# Nanobody mutants against DNA polymerase III subunit delta

The target is DNA polymerase III subunit delta from Alphaproteobacteria, possibly a single domain of it.

Target sequence: MSELFSLVAELRRPRLLIRAARAGLQEYNRNRDLKRLTRLADAPSPDRALRLLIEEEARIEATRKAGEAGYSLSRHIELLIAMMGELRLLPRPNGA

Starting nanobody, numbered sequentially along the chain: DVQLVESGGGLVQPGGSLRLSCAYSGSTSGISSMDWYRQAPGKERELVAGIQLGNSGGADSTNYADSVKGRFTISRDSAKNTVYLQMNSLKPEDTAVYYCNALLVGDTSFAVYWGQGTQVTVSS

Predicted structure:
């Protein structure tokens, strides 16, 4: 749980991607978007969704840094949008 | 880092009103949005209301869950570094712990911070 907040907070991505993702967050709908992004039948829990999104985003980031012709800007932005959206839903750690 | 402190919760009768406050402090210049969530016993946390902070010349925008539209209002007082949730016409099903969070979007990064929560109980 808390490691997911830290993992995401450590990510660094180009400004254009971060700004595009922030702009798209208002239109994010987890029930519509997560099935497509995770290829699951139903939207998973925020914890599971975020773990899957982090993994896939890391793969796409590697293709971007390598300059691969198959890199999809739109898919990368969609993944970052979903990561922001799911991070807002992640239950906070147990405490007080 | 950003710290968030919720207050204003309590016990109220059906039909009553409460105003929740979320005071934010720390490195707050990157705050892009602030939201209220709630979690009732045995249920998943759900979005209640959100406010997307406008630029210096732009207005904030807001959104609400269908279950609270017309009854709850989110607002911001930037001079007091506080976001409010005005809750009117309260119902027993509004009983939950209410949390605020903040999405920070920097140039190359993003993060979310949560408050500790404040209990709202609607009971006759």
């Amino acid at each position: 749980m808390s490691e997911l907040f830290s993992l995401v907070a450590e990510l660094r991505r180009p400004r254009l991607l971060i700004r595009a993702a922030r702009a798209g967050l208002q239109e994010y709908n987890r029930n519509r978007d997560l099935k497509r992004l995770t290829r699951l039948a139903d939207a998973p829990s925020p914890d599971r969704a975020l773990r899957l999104l982090i993994e896939e985003e890391a793969r796409i980031e590697a293709t971007r840094k390598a300059g691969e012709a198959g890199y999809s800007l739109s898919r990368h932005i969609e993944l970052l949008i979903a990561m922001m959206g799911e991070l807002r839903l992640l239950p906070r750690p147990n405490g007080a | 880092d950003v710290q968030l402190v919720e207050s204003g919760g309590g016990l109220v009768q059906p039909g009553g009103s409460l105003r929740l406050s979320c005071a934010y402090s720390g490195s707050t210049s990157g705050i892009s949005s602030m939201d209220w969530y709630r979690q009732a016993p045995g249920k998943e946390r759900e979005l209640v209301a959100g406010i997307q902070l406008g630029n210096s010349g732009g207005a904030d925008s807001t959104n609400y869950a269908d279950s609270v539209k017309g009854r709850f209002t989110i607002s911001r007082d930037s001079a007091k570094n506080t976001v409010y949730l005005q809750m009117n016409s309260l119902k027993p099903e509004d009983t939950a712990v209410y949390y605020c969070n903040a999405l920070l979007v920097g140039d190359t990064s993003f993060a979310v911070y949560w408050g500790q929560g404040t209990q709202v109980t609607v009971s006759s």

All structures and binding outcomes here are computational predictions, and none comes from an assay.

## 1. D35S, D107R, F110W

Binder D35 in CDR1 forms a salt bridge with target R88. In CDR3, D107 grazes target R13, R15 and I18, while F110 rests against target V8, I18, M83, M84 and L87.

Versus the starting design, this mutant is predicted to bind far worse. No reliable pose emerges. The lost salt bridge, a positive charge beside target arginines and a larger ring could each contribute.

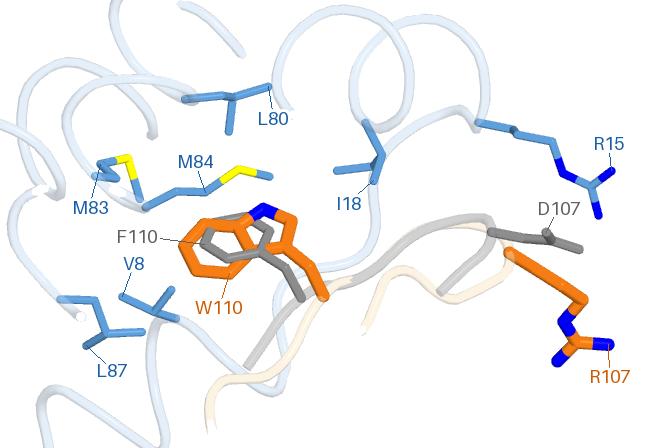
F110W and D107R near target V8, R15, I18 and M84, with old side chains gray, new ones orange and target residues blue. Dashes in these pictures mark polar contacts in a single prediction; only those that persist from model to model count as bonds in the text.

## 2. D35S, N101S, T108I, F110Y

Alongside the swaps at binder D35 and F110, two more fall in CDR3. N101 hydrogen-bonds to the backbone of target R88, and T108 lies against target R13, joined by a backbone-to-backbone hydrogen bond.

These swaps produce much weaker predicted binding, and the nanobody cannot be placed with confidence. Two links to target R88 are altered and a hydroxyl is added at a nonpolar patch, but the effects cannot be separated.

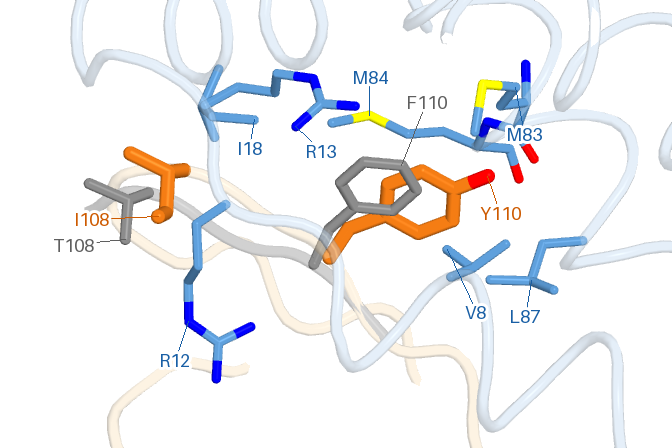
F110Y and T108I, overlaid on the earlier pose, near target R13, I18 and M84.

## 3. S32L, N101R, G106I, F110L

Binder S32 in CDR1 hydrogen-bonds to target R22, and G106 in CDR3 brushes target I18. N101 holds the target R88 backbone, and F110 covers the nonpolar patch.

Adding these swaps should make binding far weaker. The pose becomes uncertain. Leucine cannot supply the serine's hydrogen bond, and R101 may repel target R88, though no swap is isolated.

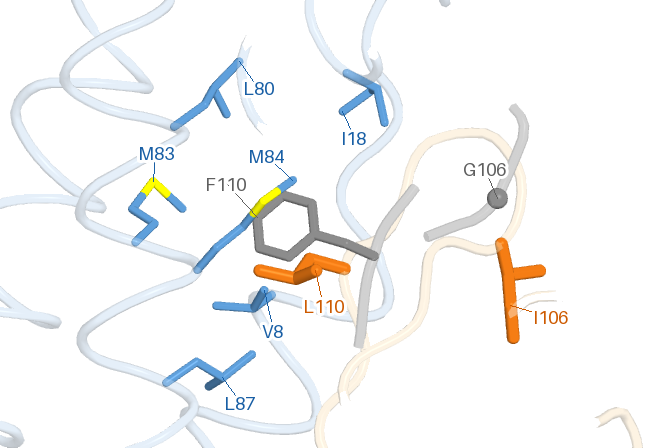
F110L and G106I, overlaid on the earlier pose, near target V8, I18 and M84.

## 4. S109P

Binder S109 sits against target R12, between T108 and F110 in CDR3.

With S109P installed, the nanobody is expected to be a far inferior binder. It has no dependable pose. Proline restricts the backbone and removes an amide hydrogen, which may distort the stretch that positions both neighbors.

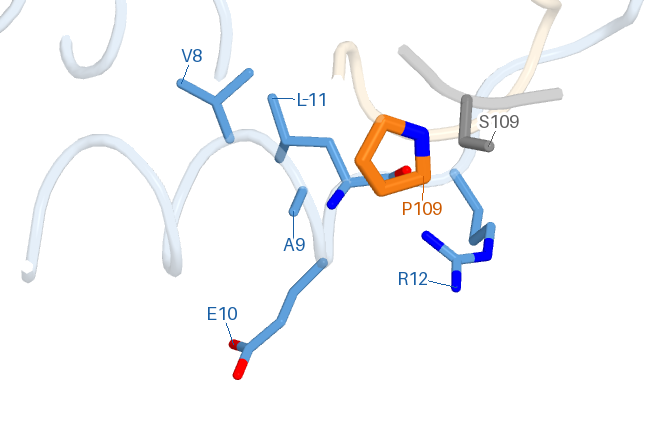
S109P, overlaid on the earlier pose, near target V8, L11 and R12.

## 5. D35F, G106P, D107S, S109D

Binder D35 pairs with target R88, and S109 meets target R12. G106 and D107 only skim the target around I18.

Where these swaps are made, predicted affinity drops steeply. No pose is trustworthy. Phenylalanine cannot form the salt bridge and proline may reshape CDR3, but either explanation is tentative.

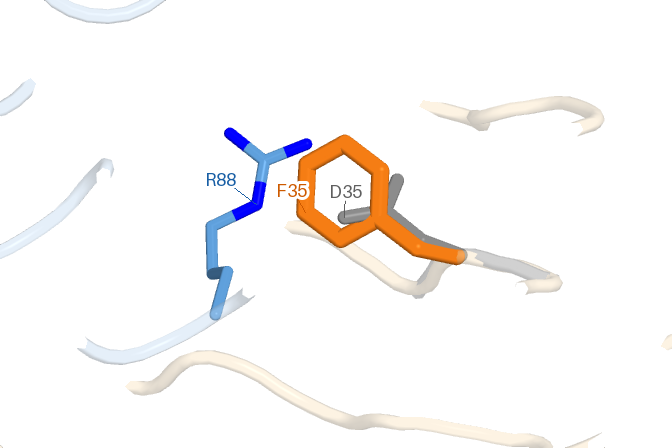
D35F, overlaid on the earlier pose, beside target R88.

## 6. L53K, G54S, L104D, V112L

In the binder's CDR2, L53 lightly touches target R22 and G54 has no steady contact. In CDR3, L104 also lacks one, while V112 leans on target L87.

The predicted interface is far worse than that of the best design so far, with no settled pose. The few original contacts do not explain this. Replacing two leucines with charged residues might disturb the loops themselves.

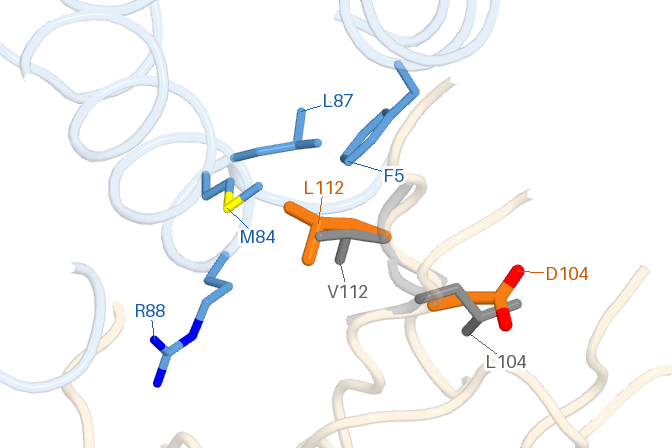
V112L and L104D, overlaid on the earlier pose, near target F5, L87 and R88.

## 7. F110H

This swap changes only the binder ring that contacts target V8, I18, M83, M84 and L87.

Versus the best design so far, F110H is predicted to bind far worse. The model finds no convincing placement. Histidine is smaller and more polar than phenylalanine, so it probably fits this hydrophobic patch poorly.

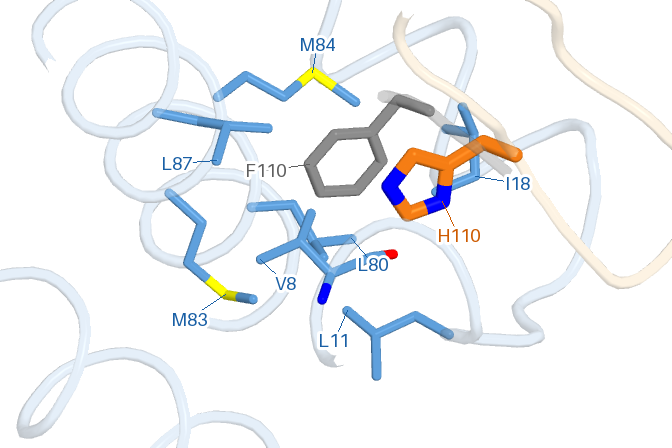
F110H among target V8, I18, M83, M84 and L87.

## 8. T108L

Binder T108 rests on target R13, and their backbones share a hydrogen bond.

T108L produces much weaker predicted binding. The backbone bond survives, the leucine lies against target P14 and R15 instead, and binder N55 gains a hydrogen bond to target R22. These contacts do not account for the loss, although threonine's short, branched side chain may help shape the loop.

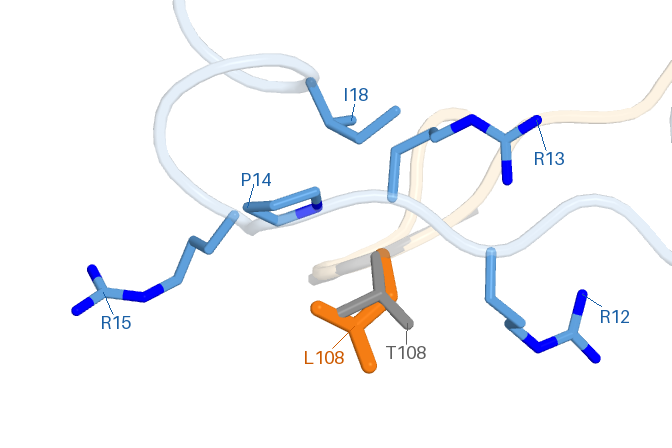
T108L near target R13, P14 and R15.

## 9. S33A

Binder S33 in CDR1 has no steady contact with the target.

Adding S33A should make binding far tighter, and this mutant becomes the best design so far. A33 nestles against target R88, and binder Q52 gains contact with target Q26. Removing the hydroxyl plausibly lets a small nonpolar group sit against the arginine's hydrocarbon stem.

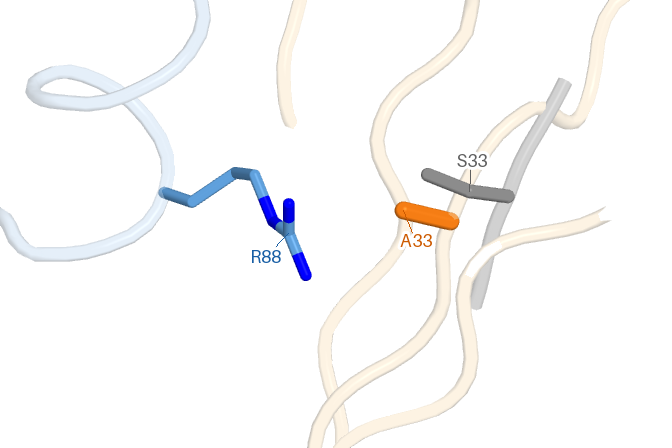
S33A beside target R88.

## 10. S32Q, N55Y, D107W

Binder S32 hydrogen-bonds to target R22, which N55 in CDR2 only grazes. D107 lightly touches target R13, R15 and I18.

With these swaps installed, the nanobody is expected to be an inferior binder to the S33A design. Q32 keeps the hydrogen bond, Y55 lies on target R22 and A23, and W107 meets target R15. However, the backbone of binder L53 loses its hydrogen bond to target R22, suggesting that the added bulk displaces CDR2.

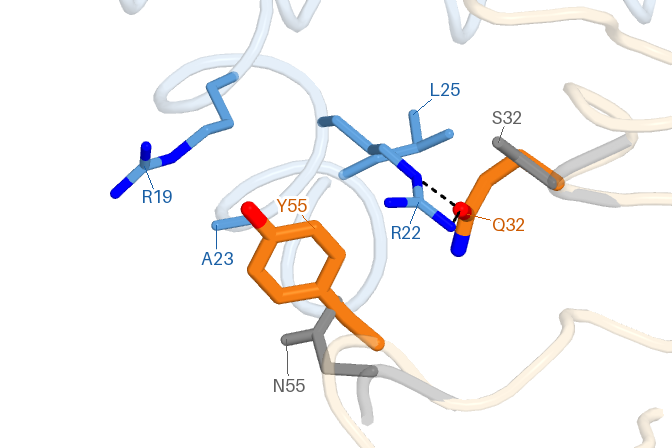
N55Y and S32Q near target R19, R22, A23 and L25.

## 11. G106T, D107G, S109G, V112S

In the binder's CDR3, G106 and D107 make glancing contacts, S109 meets target R12, and V112 now touches target F5, L87 and R88.

Where these swaps are made, predicted affinity slips. T106 and G107 remain peripheral, G109 leaves target R12, and S112 retains only target L87. Binder N101 also loses its hydrogen bond. Reduced packing and a more flexible loop are plausible causes.

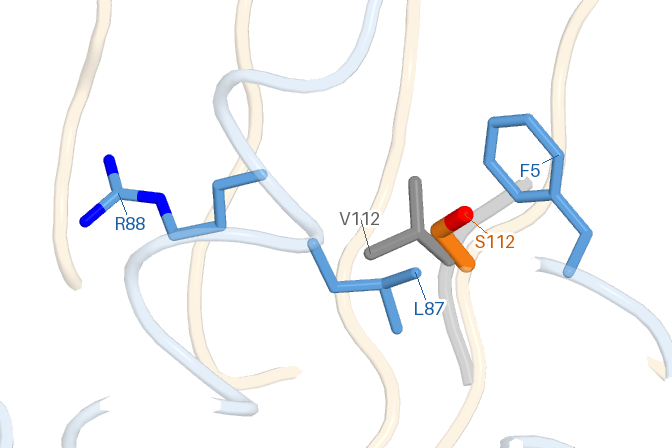
V112S near target F5, L87 and R88.

## 12. A33Q, G54S, N55D, F110I

Binder A33 sits against target R88, G54 and N55 brush target R22, and F110 occupies the hydrophobic patch.

The predicted interface is far worse than that of the best design so far, and the pose is unresolved. Glutamine may crowd target R88, and isoleucine may underfill the patch, but neither is tested alone.

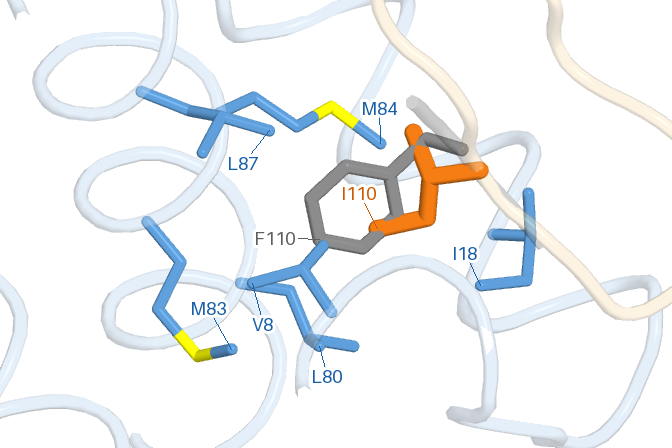
F110I among target V8, I18, M83, M84 and L87.

## 13. G54E

Binder G54 in CDR2 makes only a faint contact with target R22.

Versus the best design so far, G54E is predicted to bind worse. E54 finds no steady partner, and binder framework residue Y99 loses contact with target R92. The reason is unclear, but an acid at this position does not appear to reach the arginine.

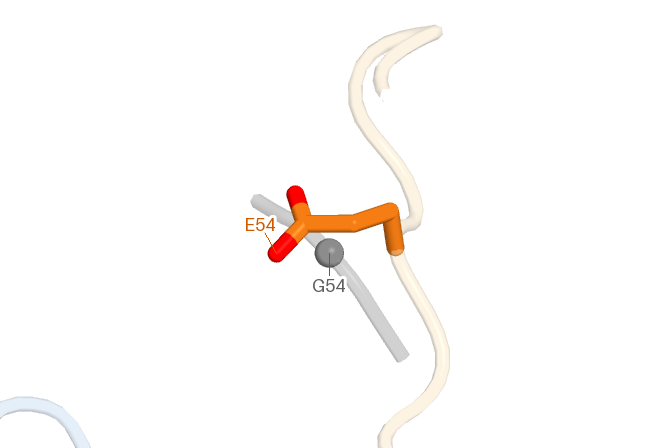
G54E, with the old binder overlaid on the new pose and no target residue close enough to draw.

## 14. D35N, N101F, T108S, F110L

Binder D35 and N101 engage target R88, T108 bonds to the target R13 backbone, and F110 spans five hydrophobic target residues.

These swaps produce much weaker predicted binding. N35 trades the salt bridge for a hydrogen bond to the target R88 backbone, F101 meets target F5, and S108 keeps its backbone bond. L110 reaches only target V8 and M84.

Binder S32 and L53 lose their hydrogen bonds to target R22, while binder L47 and W114 gain contacts with target L89 and P93. The nanobody seems to shift as its main anchors weaken.

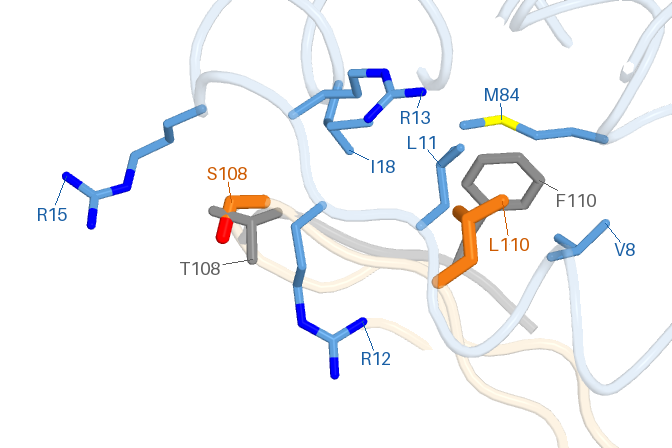
F110L and T108S near target V8, R13, I18 and M84.

## 15. M34V, G54S, N55E

Binder M34 in CDR1 has no steady target contact, while G54 and N55 skim target R22.

Adding these swaps should make binding tighter, and all three are carried forward with S33A. E55 lies against target R22 and forms a salt bridge with it, whereas V34 and S54 add no contacts. The charge pair is the likeliest contributor, although N55E is not isolated.

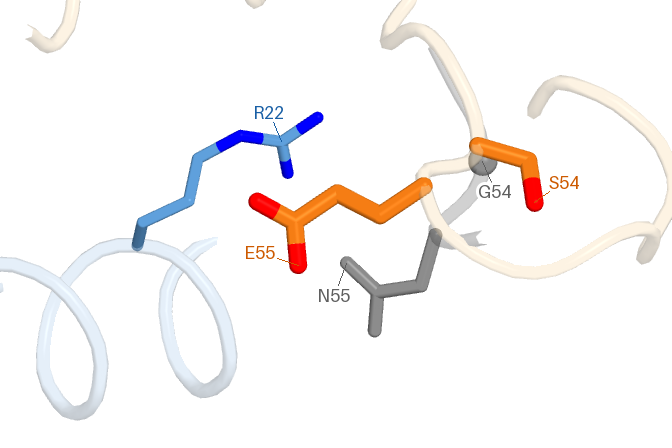
N55E and G54S beside target R22.

## 16. S32P, Q52R, D107Y

Binder S32 hydrogen-bonds to target R22, Q52 in CDR2 rests on target Q26, and D107 grazes the target around R15.

With these swaps installed, the nanobody is expected to be a far inferior binder. P32 touches target R22 and L25 without the hydrogen bond, Y107 meets target R15, and R52 brings a positive charge against target R88. Binder Y37 and N101 both lose their hydrogen bonds to the target R88 backbone, which is consistent with repulsion unsettling that site.

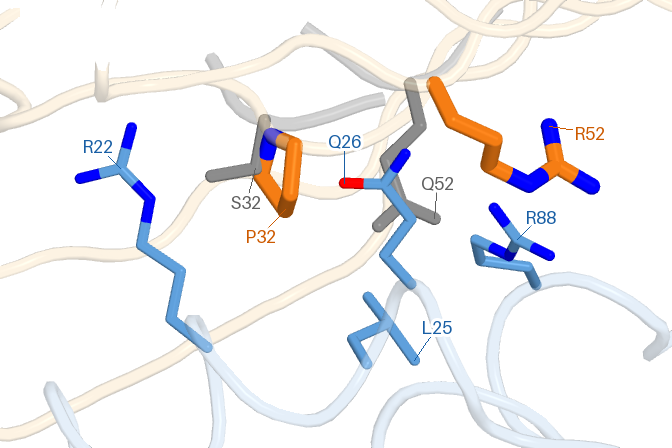
Q52R and S32P near target R22, L25, Q26 and R88.

## 17. V112L

Binder V112 contacts target F5, L87 and R88.

Where V112L is made, predicted affinity is roughly preserved, and the swap is not kept. Leucine touches the same residues. Binder W114 gains contact with target P91, while N101 loses its hydrogen bond. The site apparently accepts either aliphatic side chain, so V112L is unlikely to explain mutant 6 by itself.

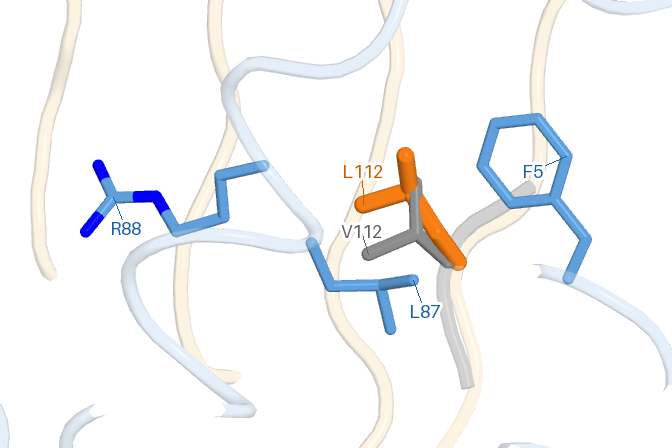
V112L near target F5, L87 and R88.

## 18. T28V, Q52V, L104W, A111R

Binder Q52 rests on target Q26, and A111 in CDR3 touches target A9. T28 in CDR1 and L104 in CDR3 have no steady target contacts.

The predicted interface is better than that of the best design so far, and all four swaps are kept. V52 contacts both target L25 and Q26, R111 stays against target A9, and V28 and W104 still lack steady partners. The backbone of binder G106 gains a hydrogen bond to target R19, while V112 loses target F5 and R88. Nonpolar packing on target L25 may help, but credit cannot be assigned to one swap.

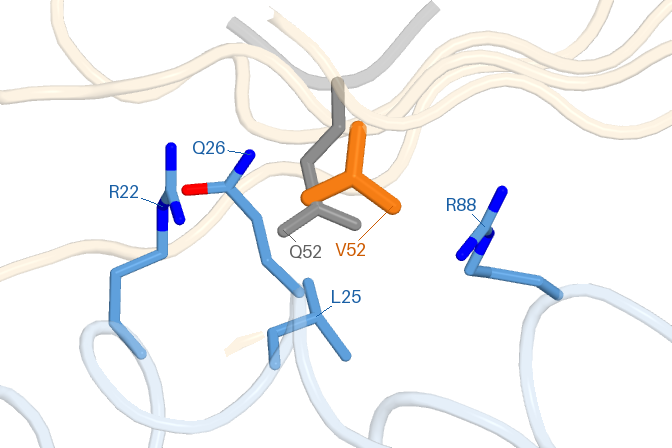
Q52V near target R22, L25, Q26 and R88.

## What the predictions favor

The best design overall is mutant 18, which carries T28V, S33A, M34V, Q52V, G54S, N55E, L104W and A111R. Its interface is modelled with confidence, and it is predicted to bind far better than the starting nanobody.

Final sequence: DVQLVESGGGLVQPGGSLRLSCAYSGSVSGISAVDWYRQAPGKERELVAGIVLSESGGADSTNYADSVKGRFTISRDSAKNTVYLQMNSLKPEDTAVYYCNALWVGDTSFRVYWGQGTQVTVSS

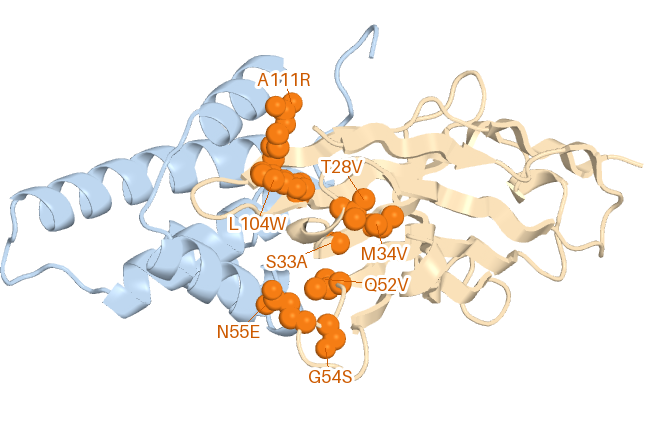
The final complex, with the target pale blue, the binder pale orange and side chains that differ from the start shown as orange spheres.

The predictions favor phenylalanine at binder position 110, against target V8, I18, M83, M84 and L87. Every mutant replacing it fares far worse, though only histidine is tested alone. Nearby, they favor T108 and S109 along target R13 and R12, and valine or leucine at binder position 112 against target L87.

Target R88 is best served by a small nonpolar residue at binder position 33, a salt bridge from D35 and a hydrogen bond from Y37 to its backbone. The binder's framework extends this contact area, with R45, Y99 and W114 meeting target P91, R92 and P93.

Target R22 takes hydrogen bonds from binder S32 and the L53 backbone, while binder V52 covers target L25 and Q26. Acids suit the surrounding arginines where they can reach them. In the final model, binder E55 lies on target R22 and pairs with target R19, and binder D107 pairs with target R15.

The swaps to avoid on their own are F110H, S109P, T108L and G54E. Combined mutants also caution against positive charge facing target R88, loss of the acid at binder position 35, and bulky groups that crowd target R22.